Minibinder variants against a BrnT family toxin

The target is a BrnT family toxin: MDSKTVAGFDWDEGNQAKCQKHGVTLAEIESVFAGTPSIGPDAAHSTVETRFLAIGRASSGRHVFLAFTWRERNGARYIRPISARYMHAKEVQHYEQG

The starting design is an 88-residue minibinder: VSSSRNSSWSERLRVQIEELRDRVTSVARRYGRDYPGKPEIRESLGGAGSAEEALEVVDFAIDEIEDDVPKEDVARLRAALEALKKKV

In silico complex, binder last:
Amino acid sequence: MDSKTVAGFDWDEGNQAKCQKHGVTLAEIESVFAGTPSIGPDAAHSTVETRFLAIGRASSGRHVFLAFTWRERNGARYIRPISARYMHAKEVQHYEQG
Amino acid sequence: VSSSRNSSWSERLRVQIEELRDRVTSVARRYGRDYPGKPEIRESLGGAGSAEEALEVVDFAIDEIEDDVPKEDVARLRAALEALKKKV
Repeated sequence: MDSKTVAGFDWDEGNQAKCQKHGVTLAEIESVFAGTPSIGPDAAHSTVETRFLAIGRASSGRHVFLAFTWRERNGARYIRPISARYMHAKEVQHYEQG
Repeated sequence: VSSSRNSSWSERLRVQIEELRDRVTSVARRYGRDYPGKPEIRESLGGAGSAEEALEVVDFAIDEIEDDVPKEDVARLRAALEALKKKV
């Protein structure tokens, strides 16, 4: 069991509202993961639930900064987005340089 | 952009927003969540072109931790955020 296949996204009314709070659409969030996002673990304290940060381009062409966690259901792994926003110009500049 | 005051942020407001970001970090660390300690998040305040963008960074940081810290701490952080939003 090397790596689990990502079966999709774990959406409910709560995280749908929270993730769209800053204007990023659910379709944009999903499209980030269709590309090649930069993903890193969020914080060293993961005794409860490991969180991740992702940076990537949405299908709209805009860069999205989002937080997510993994959820497992029926042996499959799902992406559960937590929050999302567009990256600001200096953030994009820094990200593209680095 | 004709006037920079409403489309950009004053030094006093910038300091207040930075202090709130630092407070979000402190609350997160108190309860075992080291966020928003990521360099990208901290640099985002330095890269914000307006108070609204800077407040969005702080709002995102609160969203990130709110399920992992006591509700009263979240309520106080959000009240502070809303107070600053009214100044924009």

All structures and binding changes here come from a model's prediction for each variant, not from measurement.

The first mutant, with the starting design as the current lead, is R78K in helix 4, where R78 sits near the like charge of target K21. Once R78K is made, the predicted interaction with the target is preserved. Lysine leaves a positive charge beside K21, so little changes chemically, and R78 stays.

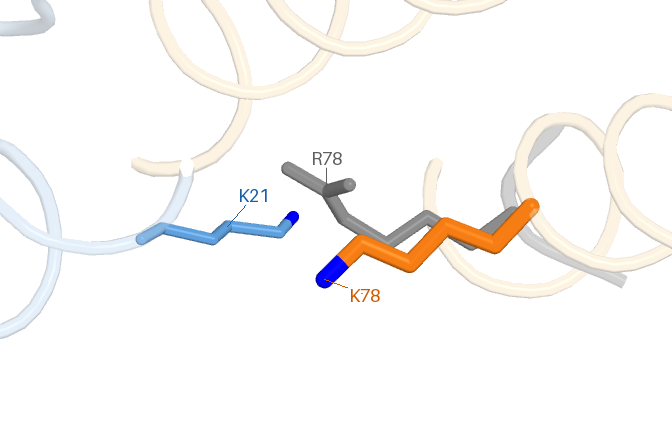
R78K beside target K21, with the old side chain gray, the new one orange and the target residue blue. The close-ups each come from a single predicted structure, whose polar contacts are dashed; the description keeps to bonds found in a majority of the models.

D59Y, in helix 3, replaces an aspartate that forms a salt bridge with target K21 and rests against target H22. Predicted binding after D59Y is far worse than that of the current lead. The model cannot place the binder with confidence, so new contacts are unknown. Lost charge and added bulk may both contribute.

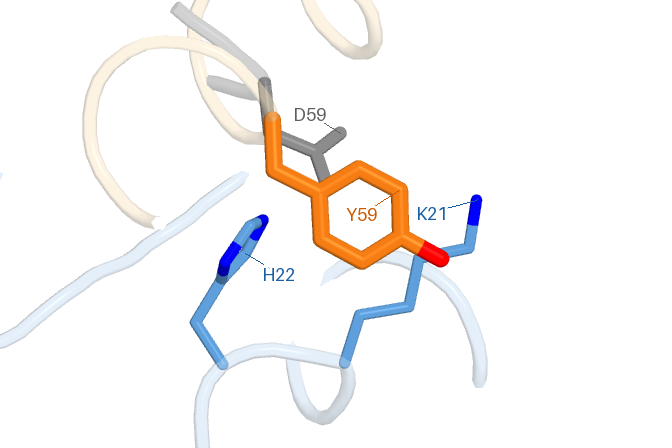
D59Y with target K21 and H22.

D59A puts a small side chain in place of the same partner of target K21 and H22. Relative to the current lead, it is predicted to make a poorer binder. Again no reliable pose emerges. Since small and large replacements both suffer, the missing salt bridge is the likely common cause.

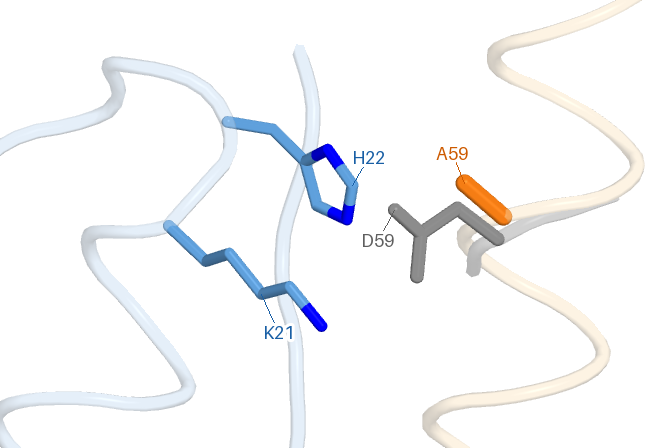
D59A with target K21 and H22.

E43G removes a helix 2 side chain that hydrogen bonds to target H94. With this substitution, the modelled interaction holds at the level of the current lead. Glycine makes no lasting target contact, which suggests that the hydrogen bond is dispensable. The substitution is not carried forward.

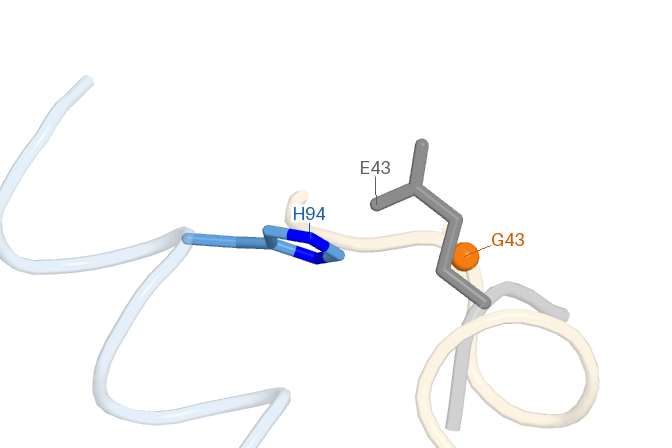
E43G with target H94.

G47A/E53R/D63G alters helices 2 and 3. On the target, binder G47 grazes H88 and K90, binder E53 lies against H88, and binder D63 has a backbone hydrogen bond with K18 and a salt bridge with K21. Computed binding of this mutant is far worse than that of the current lead. Its placement is uncertain. Removing two acids and adding an arginine plausibly suits this lysine-bearing surface badly, though no single substitution can be blamed.

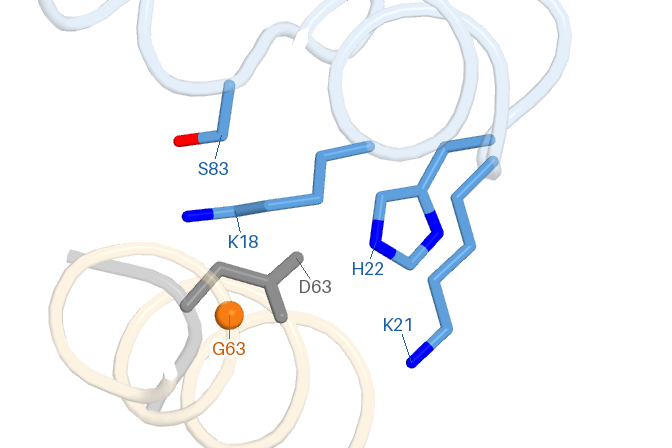
D63G with target K18, K21, H22 and S83.

E53T/D63Q/E64Q neutralizes three acids in helix 3. E53 touches target H88, D63 engages target K18 and K21, and E64 meets target A67 and R51 while lying near target D42. Relative to the current lead, the combination is expected to give a much poorer binder. There is no trustworthy pose to inspect, but the result again hints that the helix needs some of this negative charge.

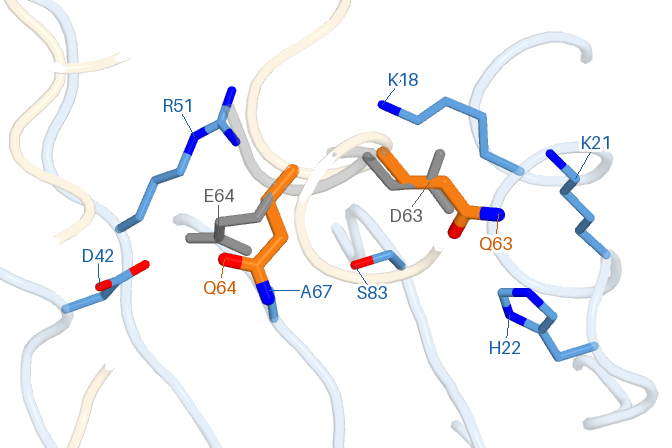
D63Q/E64Q with target K18, K21, H22, D42, R51, A67 and S83.

G47L changes only the helix 2 glycine that skims target H88 and K90. Once it is made, the predicted interaction is strengthened. Leucine lies against target K90, E91 and H94, while binder F60 gains contact with target A67 and binder D63 with target S83. The nonpolar side chain probably fills space that glycine leaves empty, and may also steady its helix. This mutant becomes the current lead.

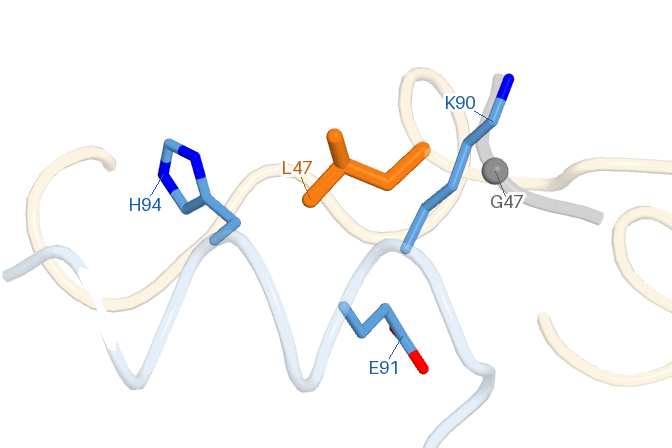
G47L with target K90, E91 and H94.

E56Q, in helix 3, replaces a glutamate that leans on target R85 and hydrogen bonds to target H88. Modelled binding after E56Q is worse than that of the current lead. Glutamine keeps both contacts and touches target H22, although binder D63 no longer rests on target S83. With the shape nearly unchanged, the likely cost is the loss of negative charge near R85.

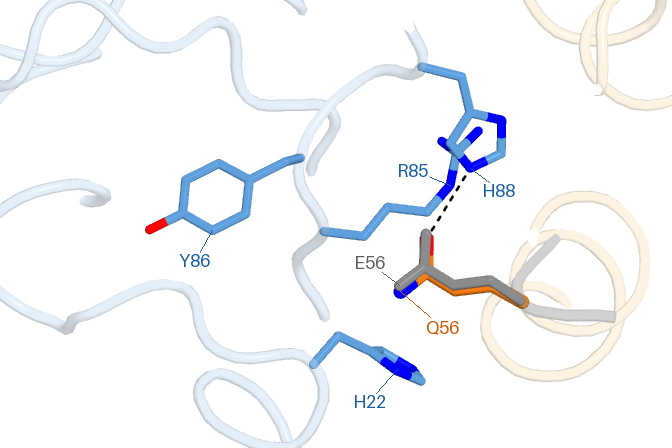
E56Q with target H22, R85, Y86 and H88.

E64L replaces the helix 3 glutamate that touches target A67 and has a backbone hydrogen bond with target R51. Relative to the current lead, E64L is predicted to make a better binder. Leucine retains both contacts and also settles against R51, while binder R33 loses its contacts with target E49 and R51. A nonpolar group probably suits the surroundings of A67 better than a carboxylate, which is costly to take out of water. E64L joins G47L in the current lead.

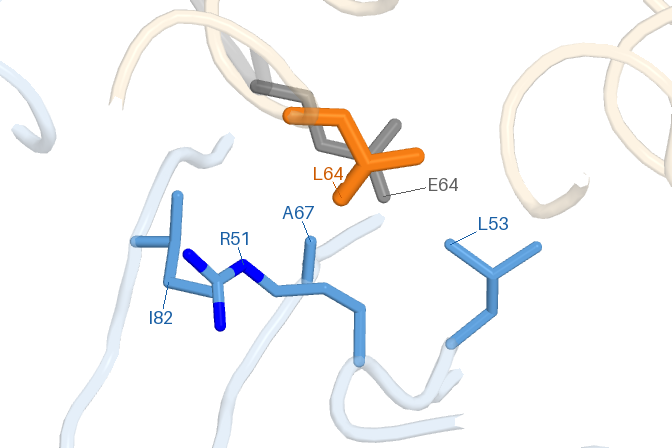
E64L with target R51, L53, A67 and I82.

V57I/F60W/D68Y changes helix 3 and the following loop. V57 lightly brushes target R85 and H88, F60 nestles among target L53, F65, L66, A67, S83, A84 and R85, and D68 forms a salt bridge with target R51. With these substitutions, the computed interaction is undermined. W60 hydrogen bonds to target S83 but loses L66, A67 and A84, I57 remains peripheral, and Y68 rests on target R51. Tryptophan may be too large for the pocket, though its effect is not isolated.

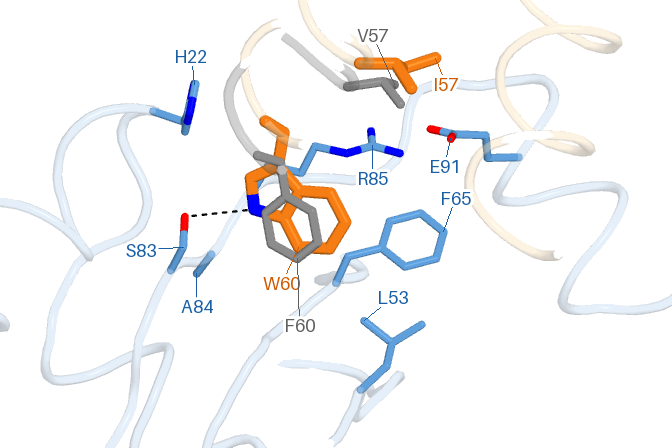
V57I/F60W with target H22, L53, F65, S83, A84, R85 and E91.

R33V alters a loop residue that has no stable target contact in the current lead. Predicted binding afterward is on par with that of the current lead. Valine only just reaches target R51, and binder D63 gains a hydrogen bond to target H22, apparently too little to matter. The current lead is unchanged.

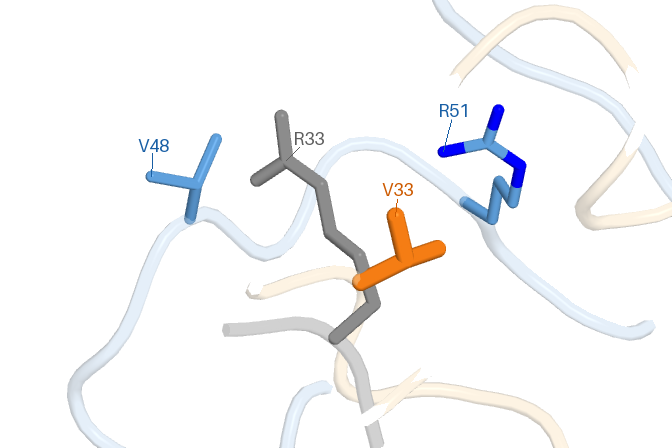
R33V with target V48 and R51.

F60R replaces the ring seated among target L53, F65, L66, A67 and S83 through R85. Relative to the current lead, this gives a poorer binder in the model. Arginine hydrogen bonds to target S83 and the backbone of target F65, but gives up the ring's packing and brings positive charge near target R85. Polar bonds seem a poor trade in this largely hydrophobic pocket.

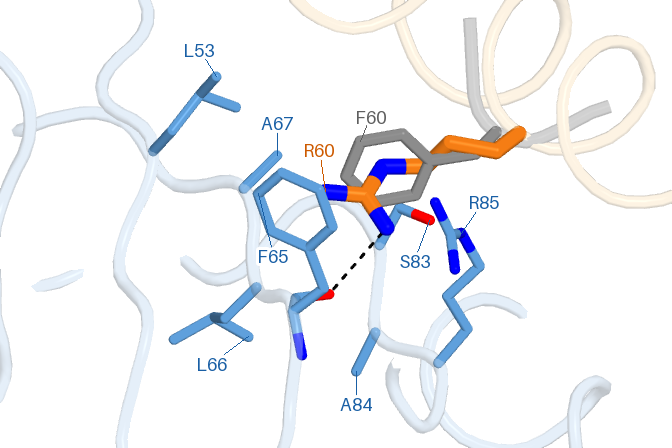
F60R with target L53, F65, L66, A67, S83, A84 and R85.

R33V/G49E/D68Y changes three loop positions. Neither R33 nor G49 touches the target consistently, while D68 pairs with target R51. Once all three substitutions are made, the predicted interaction is strengthened. V33 meets target V48, binder E49 lies against target K90, and Y68 spreads over target V48, E49 and R51, hydrogen bonding to that glutamate. Binder G32 and D34 also gain backbone hydrogen bonds with target T47 and R51, respectively.

The binder appears to grip this target loop more fully. Still, R33V alone is neutral and D68Y is never tested alone, so the credit belongs to the set. All three enter the current lead.

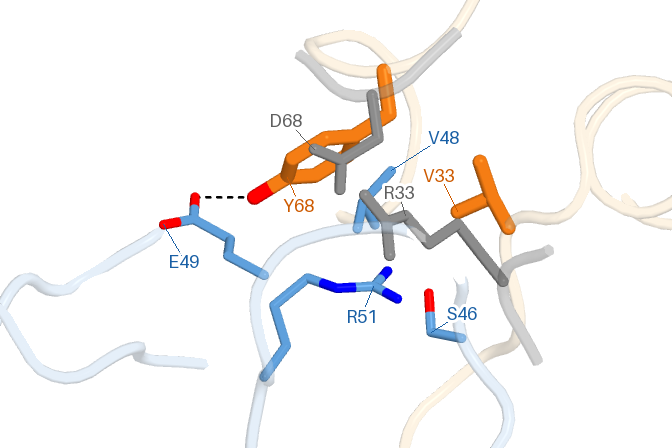
R33V/D68Y with target S46, V48, E49 and R51.

R78P returns to the helix 4 arginine near target K21. Expected binding after R78P is worse than that of the current lead. Proline has no regular target contact, and farther away binder D34 loses target H45 and R51, and binder P36 loses target L53. Because lysine is tolerated here and removing a repulsion should do no harm, proline probably distorts the helix and shifts the fold.

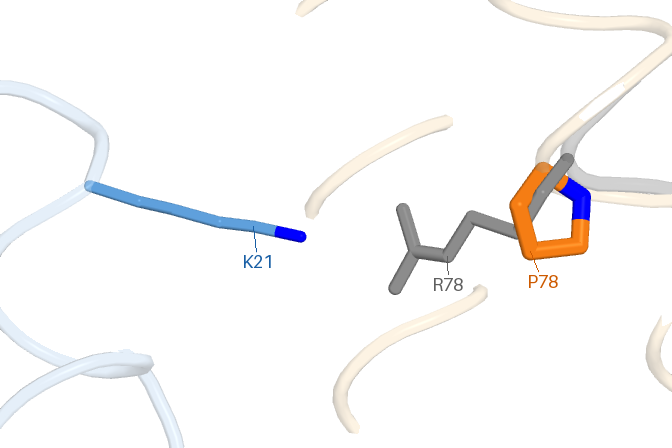
R78P with target K21.

L47N/E49W/D63E replaces the leucine against target K90, E91 and H94, the loop glutamate against target K90, and the aspartate that engages target K18, K21, H22 and S83. Relative to the current lead, the result is predicted to be a far poorer binder. N47 loses its hold on the target, W49 lies against target H88, K90 and E91, and E63 keeps the aspartate's partners. Binder G32, V33 and D34 also lose contacts. The missing leucine is a plausible cause, given the effect of G47L, but the other substitutions may share the blame.

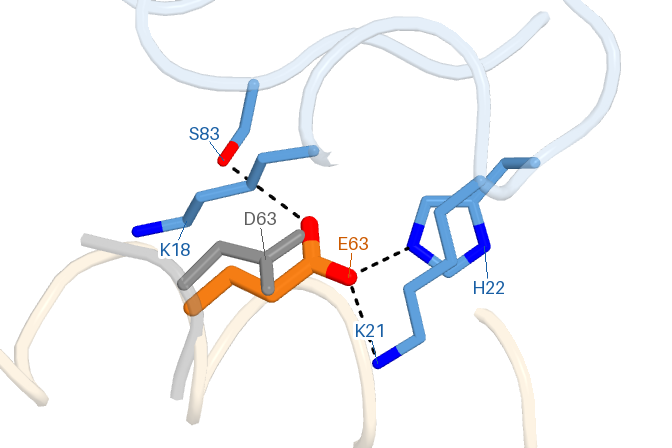
D63E with target K18, K21, H22 and S83.

E66Q neutralizes a loop glutamate that lies along target K18 and forms a salt bridge with it. With E66Q in place, the modelled interaction is weakened. Glutamine scarcely reaches K18, and binder D34 and P36 lose contacts around target R51. As the two side chains are similar in size, the charge is probably what counts.

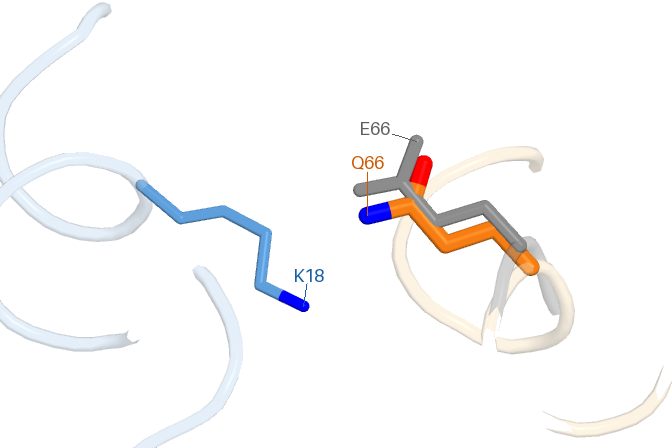
E66Q with target K18.

P36D/E53S/D59T replaces a loop proline that rests on target A43, R51, F52 and L53, along with the helix 3 acids facing target H88 and K21. Predicted binding of this mutant is far worse than that of the current lead. D36 has no persistent target contact, S53 still touches target H88, and T59 keeps target H22 but lacks the salt bridge to K21. That loss agrees with the other D59 mutants, and removing the proline's packing may add to it.

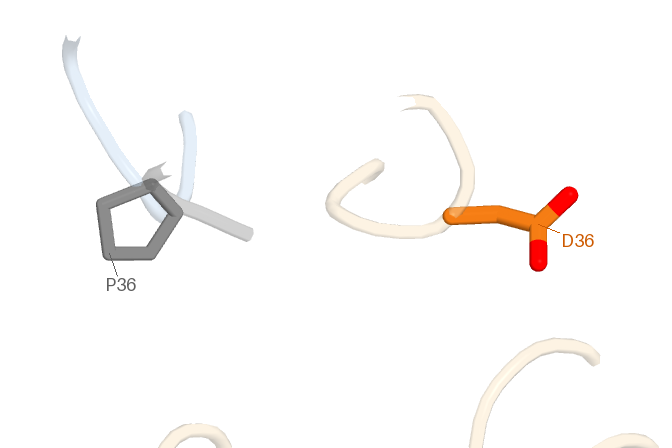
P36D, with the old binder laid onto the new pose and no target residue close enough to draw.

The best design overall carries R33V/G47L/G49E/E64L/D68Y. Its interface is modelled with confidence, and it is predicted to bind far better than the start.

Its sequence is: VSSSRNSSWSERLRVQIEELRDRVTSVARRYGVDYPGKPEIRESLGLAESAEEALEVVDFAIDLIEDYVPKEDVARLRAALEALKKKV

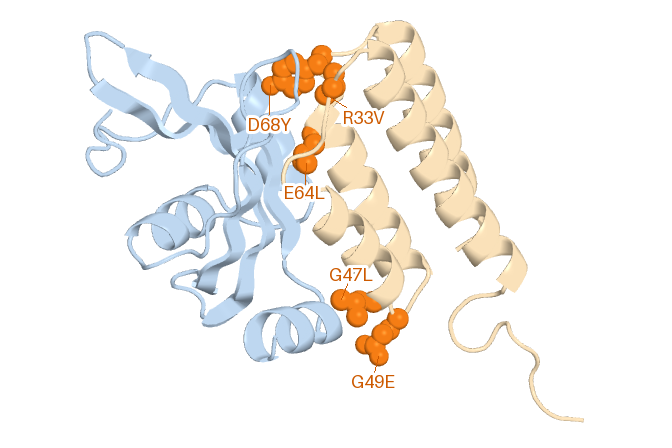
The final complex, with the target pale blue, the binder pale orange and side chains that differ from the start as orange spheres.

The predictions favor a binder whose helix 3 combines nonpolar packing with well-placed acids. Phenylalanine at 60 suits the pocket around target L53, F65 and A67, with leucine at 64 alongside it. On helix 2, leucine at 47 covers target K90, E91 and H94. Single substitutions support negative charge at binder 56, 59 and 66, facing target R85, K21 and K18, respectively. Binder D63 and P36 also look important, although they are changed only in combinations. Binder V33, E49 and Y68 are favored as a group, reaching the target loop around V48 as well as target K90.

The predictions tolerate glycine at binder 43 and lysine at 78. They argue against neutralizing the acids that face the target's basic residues, putting arginine or possibly tryptophan at 60, and placing proline at 78 in helix 4.